Antibody substitutions against an archaeal acylphosphatase

The target is an acylphosphatase from an unclassified Candidatus Micrarchaeota organism: MVFGKFVNVNARIHVDGLVQGVNYRSFTFSNARELGIVGSVENLPDGTVGIECEGEKKLIEQFVALCKRGPSGALIRKVDVAYGKPRGKFKNFSVKF

The starting antibody Fv, with its heavy chain (HC) and light chain (LC) each numbered sequentially: VH: QVQLKQSGAELVRPGASVKLSCKASGYLFNVFGMNWLKKRPGQGLEWIARIDLDDGEIYYNENFKDKATLTAEKSSSNVYMQLSSLTSEDSAVYFCARSPPKGSSINPRLINVWGTGTTVTVSS VL: DIVMTQSQKFMSTSGGDRVSITCKTSQNIGNDVAWFQQKPGQSPKLLIYSASTRHTGVSDRFTGSGSGTEFIFTISYAQSEDLADYFCHQIKTDPTTFGAGTKLELK

Co-folded model of the target and the binder:
Amino acid sequence: MVFGKFVNVNARIHVDGLVQGVNYRSFTFSNARELGIVGSVENLPDGTVGIECEGEKKLIEQFVALCKRGPSGALIRKVDVAYGKPRGKFKNFSVKF
Amino acid sequence: QVQLKQSGAELVRPGASVKLSCKASGYLFNVFGMNWLKKRPGQGLEWIARIDLDDGEIYYNENFKDKATLTAEKSSSNVYMQLSSLTSEDSAVYFCARSPPKGSSINPRLINVWGTGTTVTVSS
Amino acid sequence: DIVMTQSQKFMSTSGGDRVSITCKTSQNIGNDVAWFQQKPGQSPKLLIYSASTRHTGVSDRFTGSGSGTEFIFTISYAQSEDLADYFCHQIKTDPTTFGAGTKLELK
């Protein structure tokens, strides 16, 4: 039996729509904590939400799917995702200003 | 909302077997772990076993490997524990409890959500 | 198996005071300890993990500290809703093991 290896990735997620003031950052924080993903989420000056996260590839893919759905109060028009090599710069998941 | 709903109380005879169920909802069932634990009055909790739902691997406490058998049904988000050859020492409250995914930044042995508990009474 | 010892079975509070519960381990477990609260007729609730990390939604009145073989759980200002059983859990190695619990009572 071949035991699969865990592969870590970095993901940068940009969420456009009615996504500020609708508990999007709280939703993101809770799901990241549940999945054991590190990174940050912030409201951006243009009204969008930016997320950078790192974790095991399968878990990051699940997290991206959750971010595309968003909380019930959000109207999500577009989600852009860019994957890359982990940078090792996060120790937890935080909400940033 | 994350919930772990357990089957109802069981009254069973010595020597019989019982199968307890734990229905999960409100989270990605197939990426988390699930534990079973035993609580007897006046005694501490005992960890019985853990199943990792992503790959189906099961870890047993040596003291329970001939007593307990874990199975899961992914399509219904259920985890089961069968207890065999019941004695009065098996009378207890049994909990299912969720652990973080393997490969996450959080220790996969952590228990972060507990089920409602099932009382098993083995009568003589 | 790693033995988890909570030497106090009962503790009393008059309300508004600081309460500290100690958990000692038979082996060094780093910071691989969690603290749970359980009220009568309810399931346990995770309060603290990794020795000092507060679980999401848990009041900042609850803190954890220590490492290695001695861990301390503290309620900074005990309230009536804090009357419960509190127990530690080592998660360094299987079988994971629990303290016997400390019941916090009024008076």
């Amino acid at each position: 039996m071949v035991f699969g290896k865990f592969v870590n990735v970095n993901a940068r997620i940009h969420v456009d729509g009615l996504v500020q003031g609708v508990n999007y950052r709280s939703f993101t924080f809770s799901n990241a904590r549940e999945l054991g993903i590190v990174g940050s989420v912030e409201n951006l000056p243009d009204g969008t939400v930016g997320i950078e996260c790192e974790g095991e590839k399968k878990l990051i893919e699940q997290f991206v799917a959750l971010c595309k759905r968003g909380p019930s109060g959000a109207l999500i028009r577009k989600v852009d995702v860019a994957y890359g090599k982990p940078r090792g710069k996060f120790k937890n998941f935080s909400v940033k200003f | 909302q994350v919930q772990l709903k357990q089957s109802g109380a069981e009254l069973v005879r010595p020597g019989a077997s019982v199968k307890l169920s734990c229905k999960a909802s409100g989270y990605l069932f197939n990426v988390f772990g699930m534990n079973w634990l035993k609580k007897r009055p006046g005694q501490g909790l005992e960890w019985i076993a853990r199943i990792d739902l992503d790959d189906g691997e099961i870890y047993y406490n040596e003291n329970f490997k001939d007593k307990a058998t874990l199975t899961a049904e992914k399509s219904s988000s259920n985890v089961y524990m069968q207890l065999s050859s019941l004695t009065s020492e098996d009378s207890a409250v049994y909990f299912c409890a969720r652990s973080p995914p393997k490969g996450s930044s959080i220790n996969p042995r952590l228990i972060n959500v507990w089920g409602t508990g099932t009382t098993v009474t083995v009568s003589s | 198996d790693i033995v988890m010892t909570q030497s106090q079975k009962f503790m009393s509070t008059s309300g508004g005071d600081r309460v500290s519960i100690t958990c000692k381990t038979s082996q060094n477990i780093g910071n691989d300890v969690a603290w749970f609260q359980q009220k009568p007729g309810q399931s346990p609730k995770l309060l603290i993990y990794s020795a000092s990390t507060r679980h999401t939604g848990v009041s900042d009145r609850f803190t954890g500290s220590g490492s290695g073989t001695e861990f301390i759980f503290t309620i900074s200002y005990a309230q009536s809703e804090d009357l419960a059983d509190y127990f530690c859990h080592q998660i360094k190695t299987d079988p994971t093991t629990f303290g016997a619990g400390t019941k916090l009572e009024l008076k």

All structures and binding outcomes here are computed predictions, and none has been measured in an experiment.

With the starting design as the template, the first mutant is HC V31->R. Predicted affinity is much lower. The valine in CDR-H1 only grazes target L35, L59 and Q62, and with arginine the antibody can no longer be placed reliably. A long, charged side chain probably fits poorly beside these leucines.

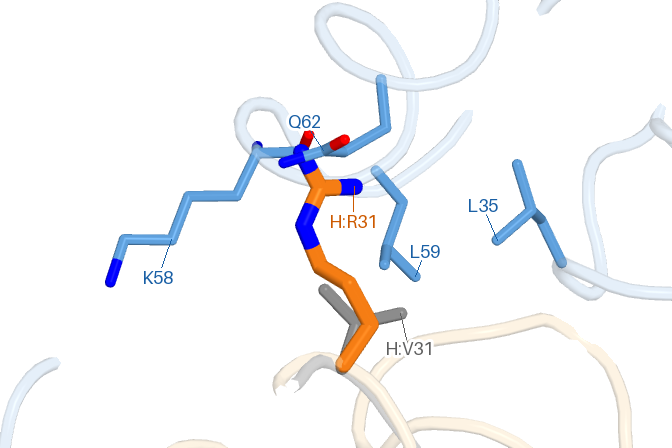
HC V31->R laid onto the template's pose near target L35, K58, L59 and Q62, with the old side chain gray, the new one orange and the target's residues blue. These views use one predicted model apiece and draw its polar contacts as dashes; only those that persist from model to model count as bonds in the text.

Next come HC K102->Q and LC K92->Y together, and predicted affinity is higher. Lysine and glutamine at 102, in CDR-H3, both rest against target F6, while neither residue at 92, in CDR-L3, makes a lasting contact. The contacts don't explain the gain or say which substitution supplies it. This mutant becomes the template.

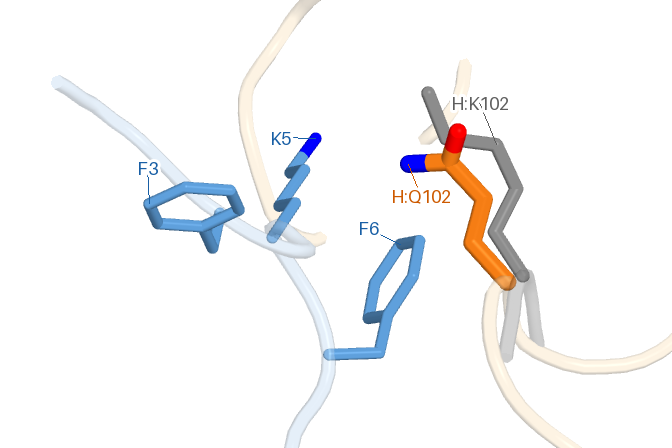
HC K102->Q with target F3, K5 and F6.

HC L28->V leaves predicted affinity about the same. In CDR-H1, leucine lies against Q62 and L66 on a target helix, and the shorter valine reaches only Q62. The L66 contact seems dispensable. The template keeps its leucine.

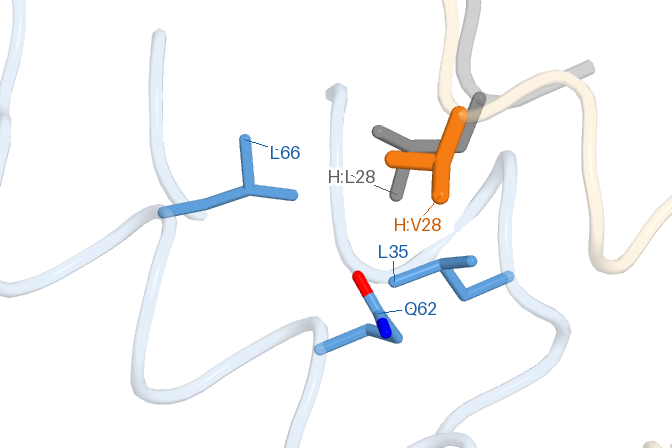
HC L28->V with target L35, Q62 and L66.

With HC I106->Y, predicted affinity is higher. Isoleucine at this CDR-H3 position touches only target G36. Tyrosine keeps that contact, leans on R33 and hydrogen bonds to the R33 backbone. A ring with a polar tip plausibly suits the end of a helix, where backbone carbonyls often lack partners. Y106 joins the template.

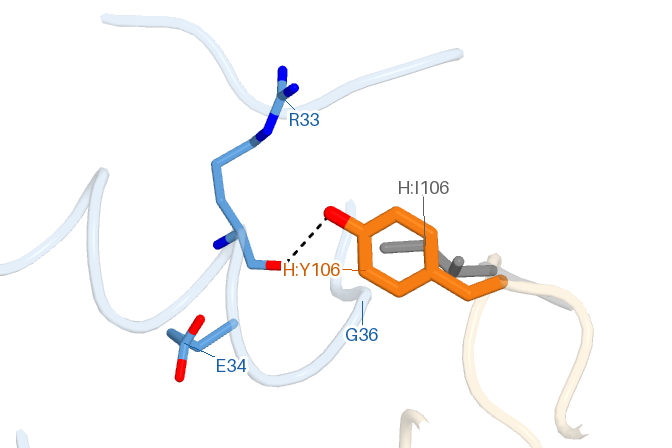
HC I106->Y with target R33, E34 and G36.

Pairing HC F32->Q with LC T56->A gives a much lower predicted affinity. In the template, the CDR-H1 phenylalanine covers target E34 and L35, while the CDR-L2 threonine just brushes R33. The mutant has no dependable bound structure. Losing the aromatic cover is the likelier cause, though the pair can't establish that.

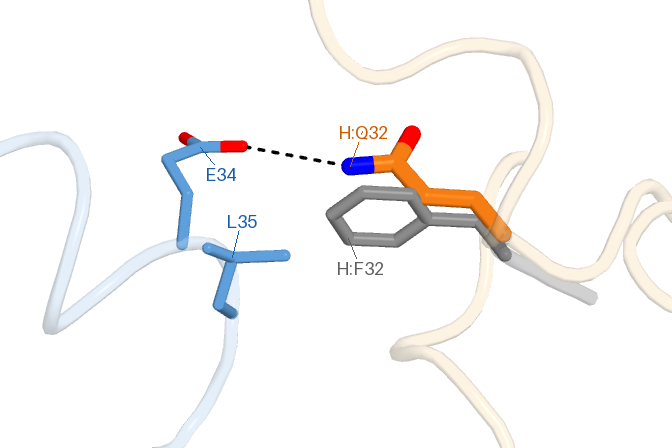
HC F32->Q with target E34 and L35.

Predicted affinity is lower for HC G103->F. This CDR-H3 glycine sits at the edge of contact with target F6, E56 and L59. Phenylalanine presses against F6 and E56, and HC S105 picks up target F3. However, HC Q102 loses F6, and HC D55 loses its salt bridge to target K5. The ring seems to make room for itself at the expense of existing contacts, and glycine stays.

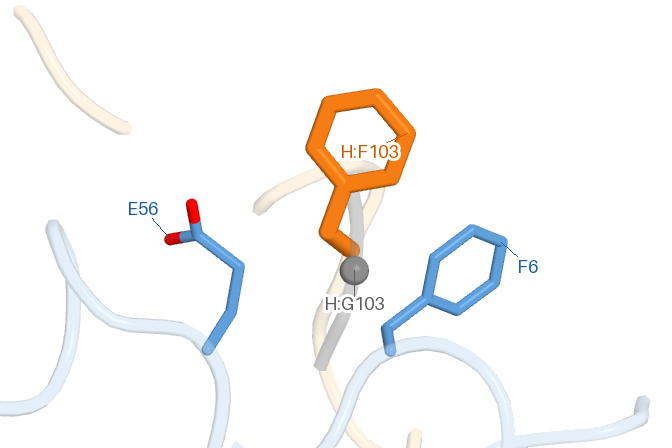
HC G103->F with target F6 and E56.

The following mutant combines HC G103->A and HC S105->I, with little change in predicted affinity. Alanine also reaches target F6 and E56, without the losses seen for phenylalanine. Serine at 105 makes both a backbone-to-backbone hydrogen bond with target G36 and another bond to that residue's backbone. Isoleucine, lacking a hydroxyl, keeps only the former and adds contact with V38. The gains and losses may cancel, and the template is unchanged.

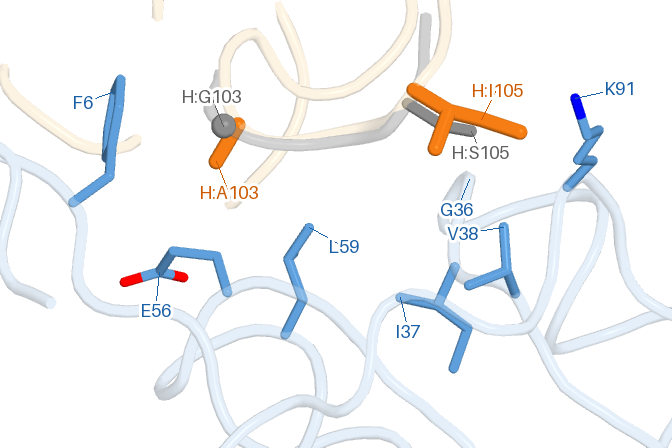
HC S105->I and HC G103->A with target F6, G36, I37, V38, E56, L59 and K91.

For HC G103->D with HC S104->D, predicted affinity is far lower. The template's glycine lies near target E56 and L59, and its serine nestles against G36. With both aspartates, no convincing complex forms in the prediction. Negative charge may be repelled by E56 or costly to bury, and either substitution could be responsible.

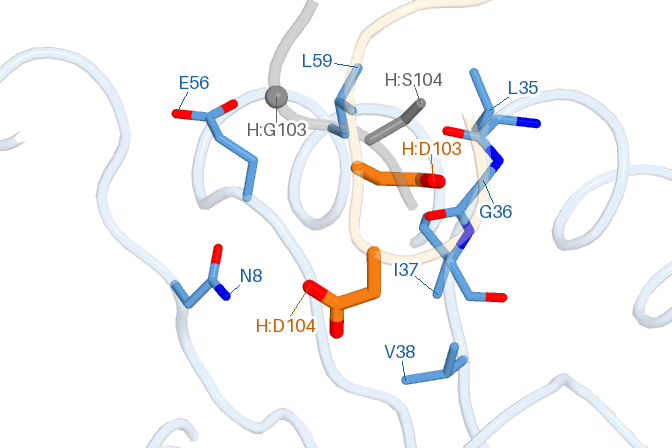
HC G103->D and HC S104->D laid onto the template's pose near target N8, L35, G36, I37, V38, E56 and L59.

HC Q102->K and HC S105->L together leave predicted affinity roughly level. The restored lysine touches target F6 as glutamine does. Leucine holds the backbone-to-backbone bond with G36, gives up serine's other bond and reaches I37. The salt bridge from HC D55 to target K5 disappears. Position 105 appears to tolerate different side chains while the main chain stays bonded. Neither substitution is kept.

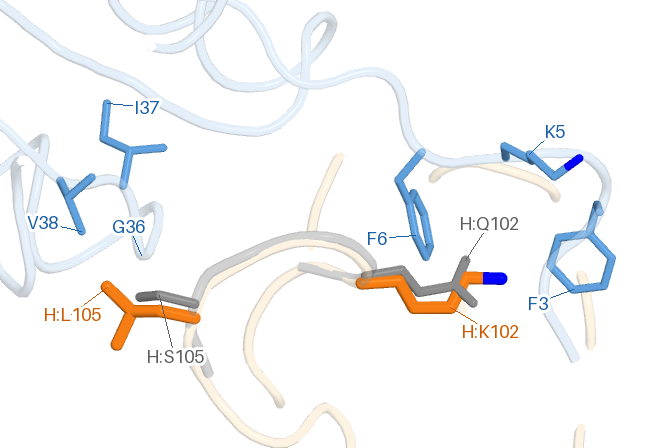
HC S105->L and HC Q102->K with target F3, K5, F6, G36, I37 and V38.

Combining HC D55->Q and HC R98->N makes predicted affinity much lower. D55 in CDR-H2 forms a salt bridge with target K5, and R98 in CDR-H3 forms one with E34. Neutral amides can make neither, and the mutant's placement becomes uncertain. Since the previous mutant loses the K5 bridge at no net cost, suspicion falls more on R98.

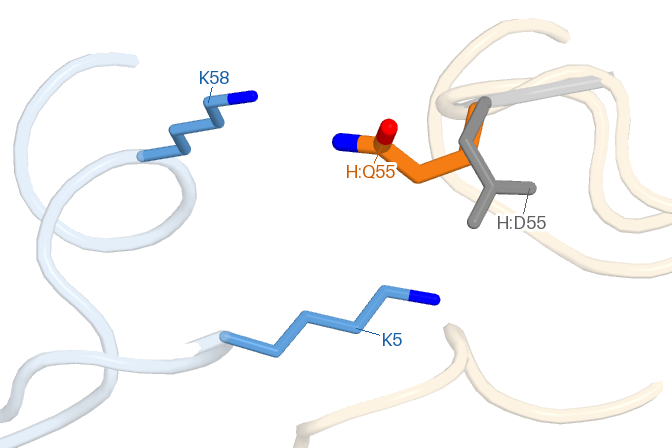
HC D55->Q laid onto the template's pose near target K5 and K58.

HC L28->V returns alongside HC D52->Y, and predicted affinity is higher. In this template, leucine only skims target L35, Q62 and L66, whereas valine settles against Q62. Neither residue at 52, in CDR-H2, has a persistent target contact. Valine alone was neutral on an earlier template, which hints at an indirect effect of the tyrosine, but that remains untested. Both substitutions enter the template.

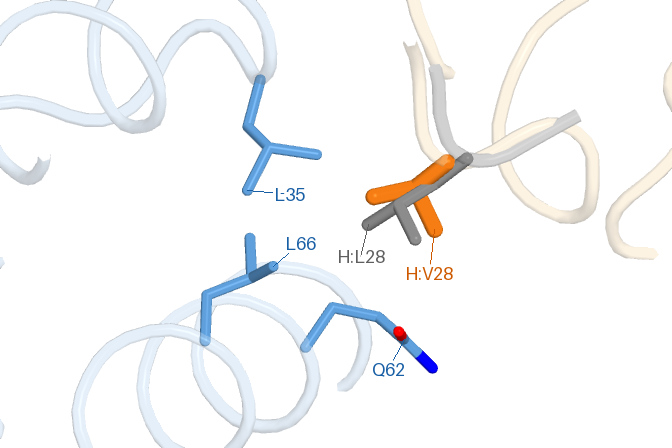
HC L28->V with target L35, Q62 and L66.

With HC D55->E and HC S104->L, predicted affinity is lower. Glutamate keeps the charge but fails to hold target K5. Leucine leaves serine's spot on G36 for N8, E54 and G55, and the antibody shifts on the target. HC S105 now touches G36 but loses their backbone-to-backbone bond. Bulk at 104 may dislodge the loop, although the longer acid could also contribute. The template stands.

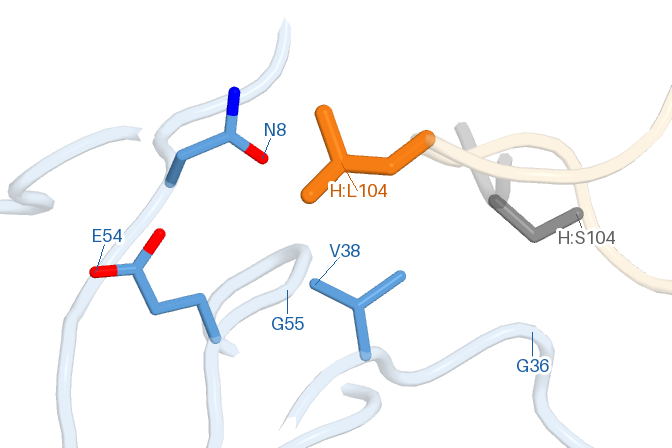
HC S104->L, with the old binder laid onto the new pose, near target N8, G36, V38, E54 and G55.

Predicted affinity is far lower when HC R98->N is paired with LC T56->E. The template has the R98 salt bridge to target E34 and a faint contact between LC T56 and target R33. The mutant finds no reliable position, so any attraction between glutamate and R33 fails to compensate. Both mutants with N98 fare this way, which points to the arginine, though it is never changed alone.

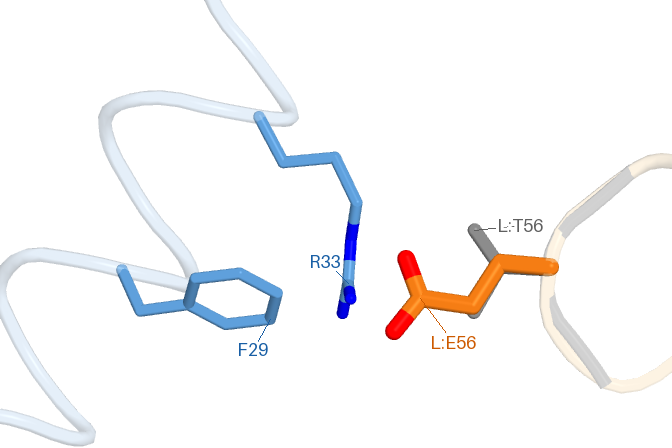
LC T56->E laid onto the template's pose near target F29 and R33.

HC V28->P with HC S104->A gives a lower predicted affinity. Proline still meets target Q62 and alanine still meets G36, so the contacts offer no explanation. Proline may constrain CDR-H1, or the serine hydroxyl may help shape CDR-H3. Both substitutions are dropped.

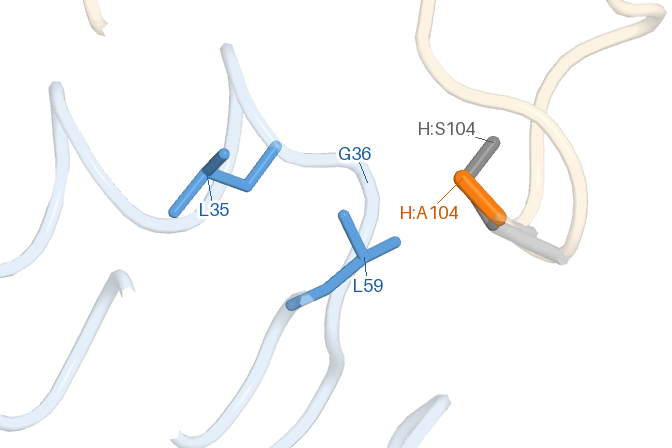
HC S104->A with target L35, G36 and L59.

For HC P101->V, predicted affinity is much lower. The CDR-H3 proline sits against target L35 and L59, and with valine the bound arrangement is no longer well defined. As both residues are nonpolar and similar in size, proline's ring probably matters for its shape or for fixing the loop's backbone. The template retains it.

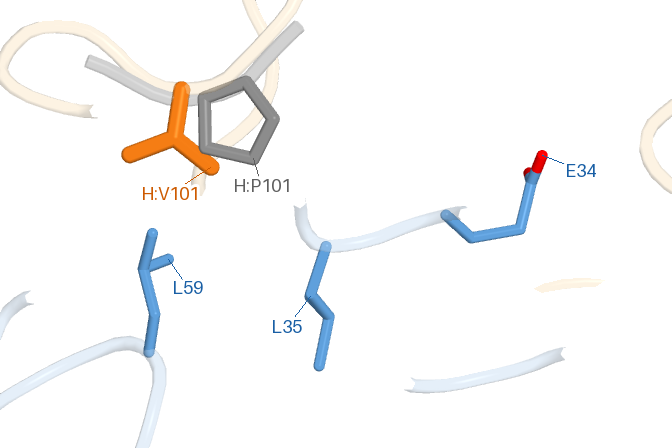
HC P101->V laid onto the template's pose near target E34, L35 and L59.

HC Q102->K and HC Y106->I restore starting residues, and predicted affinity is far lower. Lysine touches target F3 as well as F6, while isoleucine keeps G36 but loses the bond to the R33 backbone. The antibody moves, breaking the HC D55 bridge to K5 and the HC S104 contact with G36. New contacts, from HC P108 to F3 and from HC S104 and R109 to the backbones of L35 and M1 respectively, don't make up for it. The tyrosine's earlier gain on its own suggests its loss matters here, though lysine may share the blame.

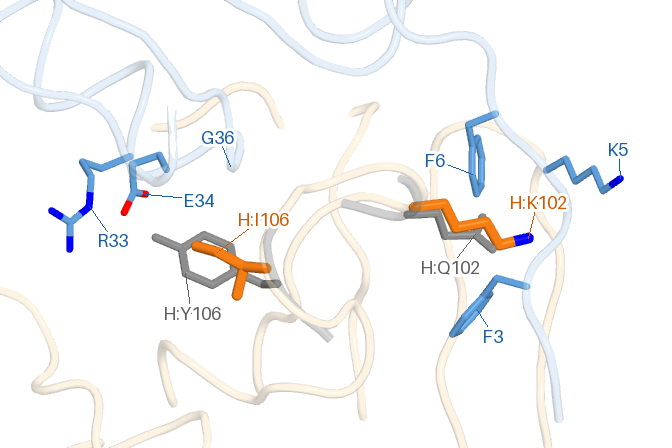
HC Q102->K and HC Y106->I with target F3, K5, F6, R33, E34 and G36.

The best design carries HC L28->V, D52->Y, K102->Q and I106->Y, plus LC K92->Y. Its predicted affinity is much higher than the starting design's, and its modelled interface is moderately confident.

Its sequence is: VH: QVQLKQSGAELVRPGASVKLSCKASGYVFNVFGMNWLKKRPGQGLEWIARIYLDDGEIYYNENFKDKATLTAEKSSSNVYMQLSSLTSEDSAVYFCARSPPQGSSYNPRLINVWGTGTTVTVSS VL: DIVMTQSQKFMSTSGGDRVSITCKTSQNIGNDVAWFQQKPGQSPKLLIYSASTRHTGVSDRFTGSGSGTEFIFTISYAQSEDLADYFCHQIYTDPTTFGAGTKLELK

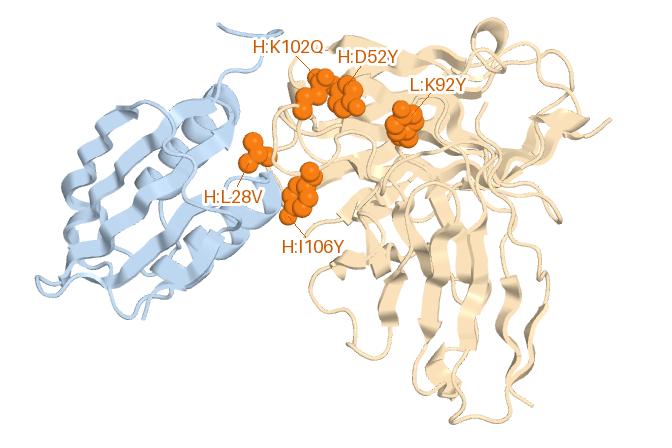
The whole final complex, with the target pale blue, the binder pale orange and side chains that differ from the start as orange spheres.

The predictions favor a heavy chain that grips the helix end at target R33 to G36 and the nearby L59 and Q62. They favor a small nonpolar residue at HC 31 against L59 and Q62, and proline at HC 101 against L35 and L59. Tyrosine at HC 106, bonded to the R33 backbone, is the only substitution shown to help alone. Mutants with paired substitutions also support an aromatic at HC 32 over E34 and L35, and arginine at HC 98 opposite E34.

At the tip of CDR-H3, the predictions prefer glycine or perhaps alanine at HC 103, serine at HC 104, and a main chain at HC 105 that bonds to target G36, whether the side chain is serine, isoleucine or leucine. Around the edge, HC V28 meets Q62, HC Q102 meets F6, and HC D55 pairs with K5, though that bridge seems less essential. The tyrosines at HC 52 and LC 92 accompany gains without steady contacts of their own.

The predictions argue against arginine at HC 31, valine at HC 101, bulk or paired acids at HC 103 and 104, and giving up HC F32, R98 or Y106. On this target, new contacts tend not to pay when they displace the ones already holding CDR-H3 in place.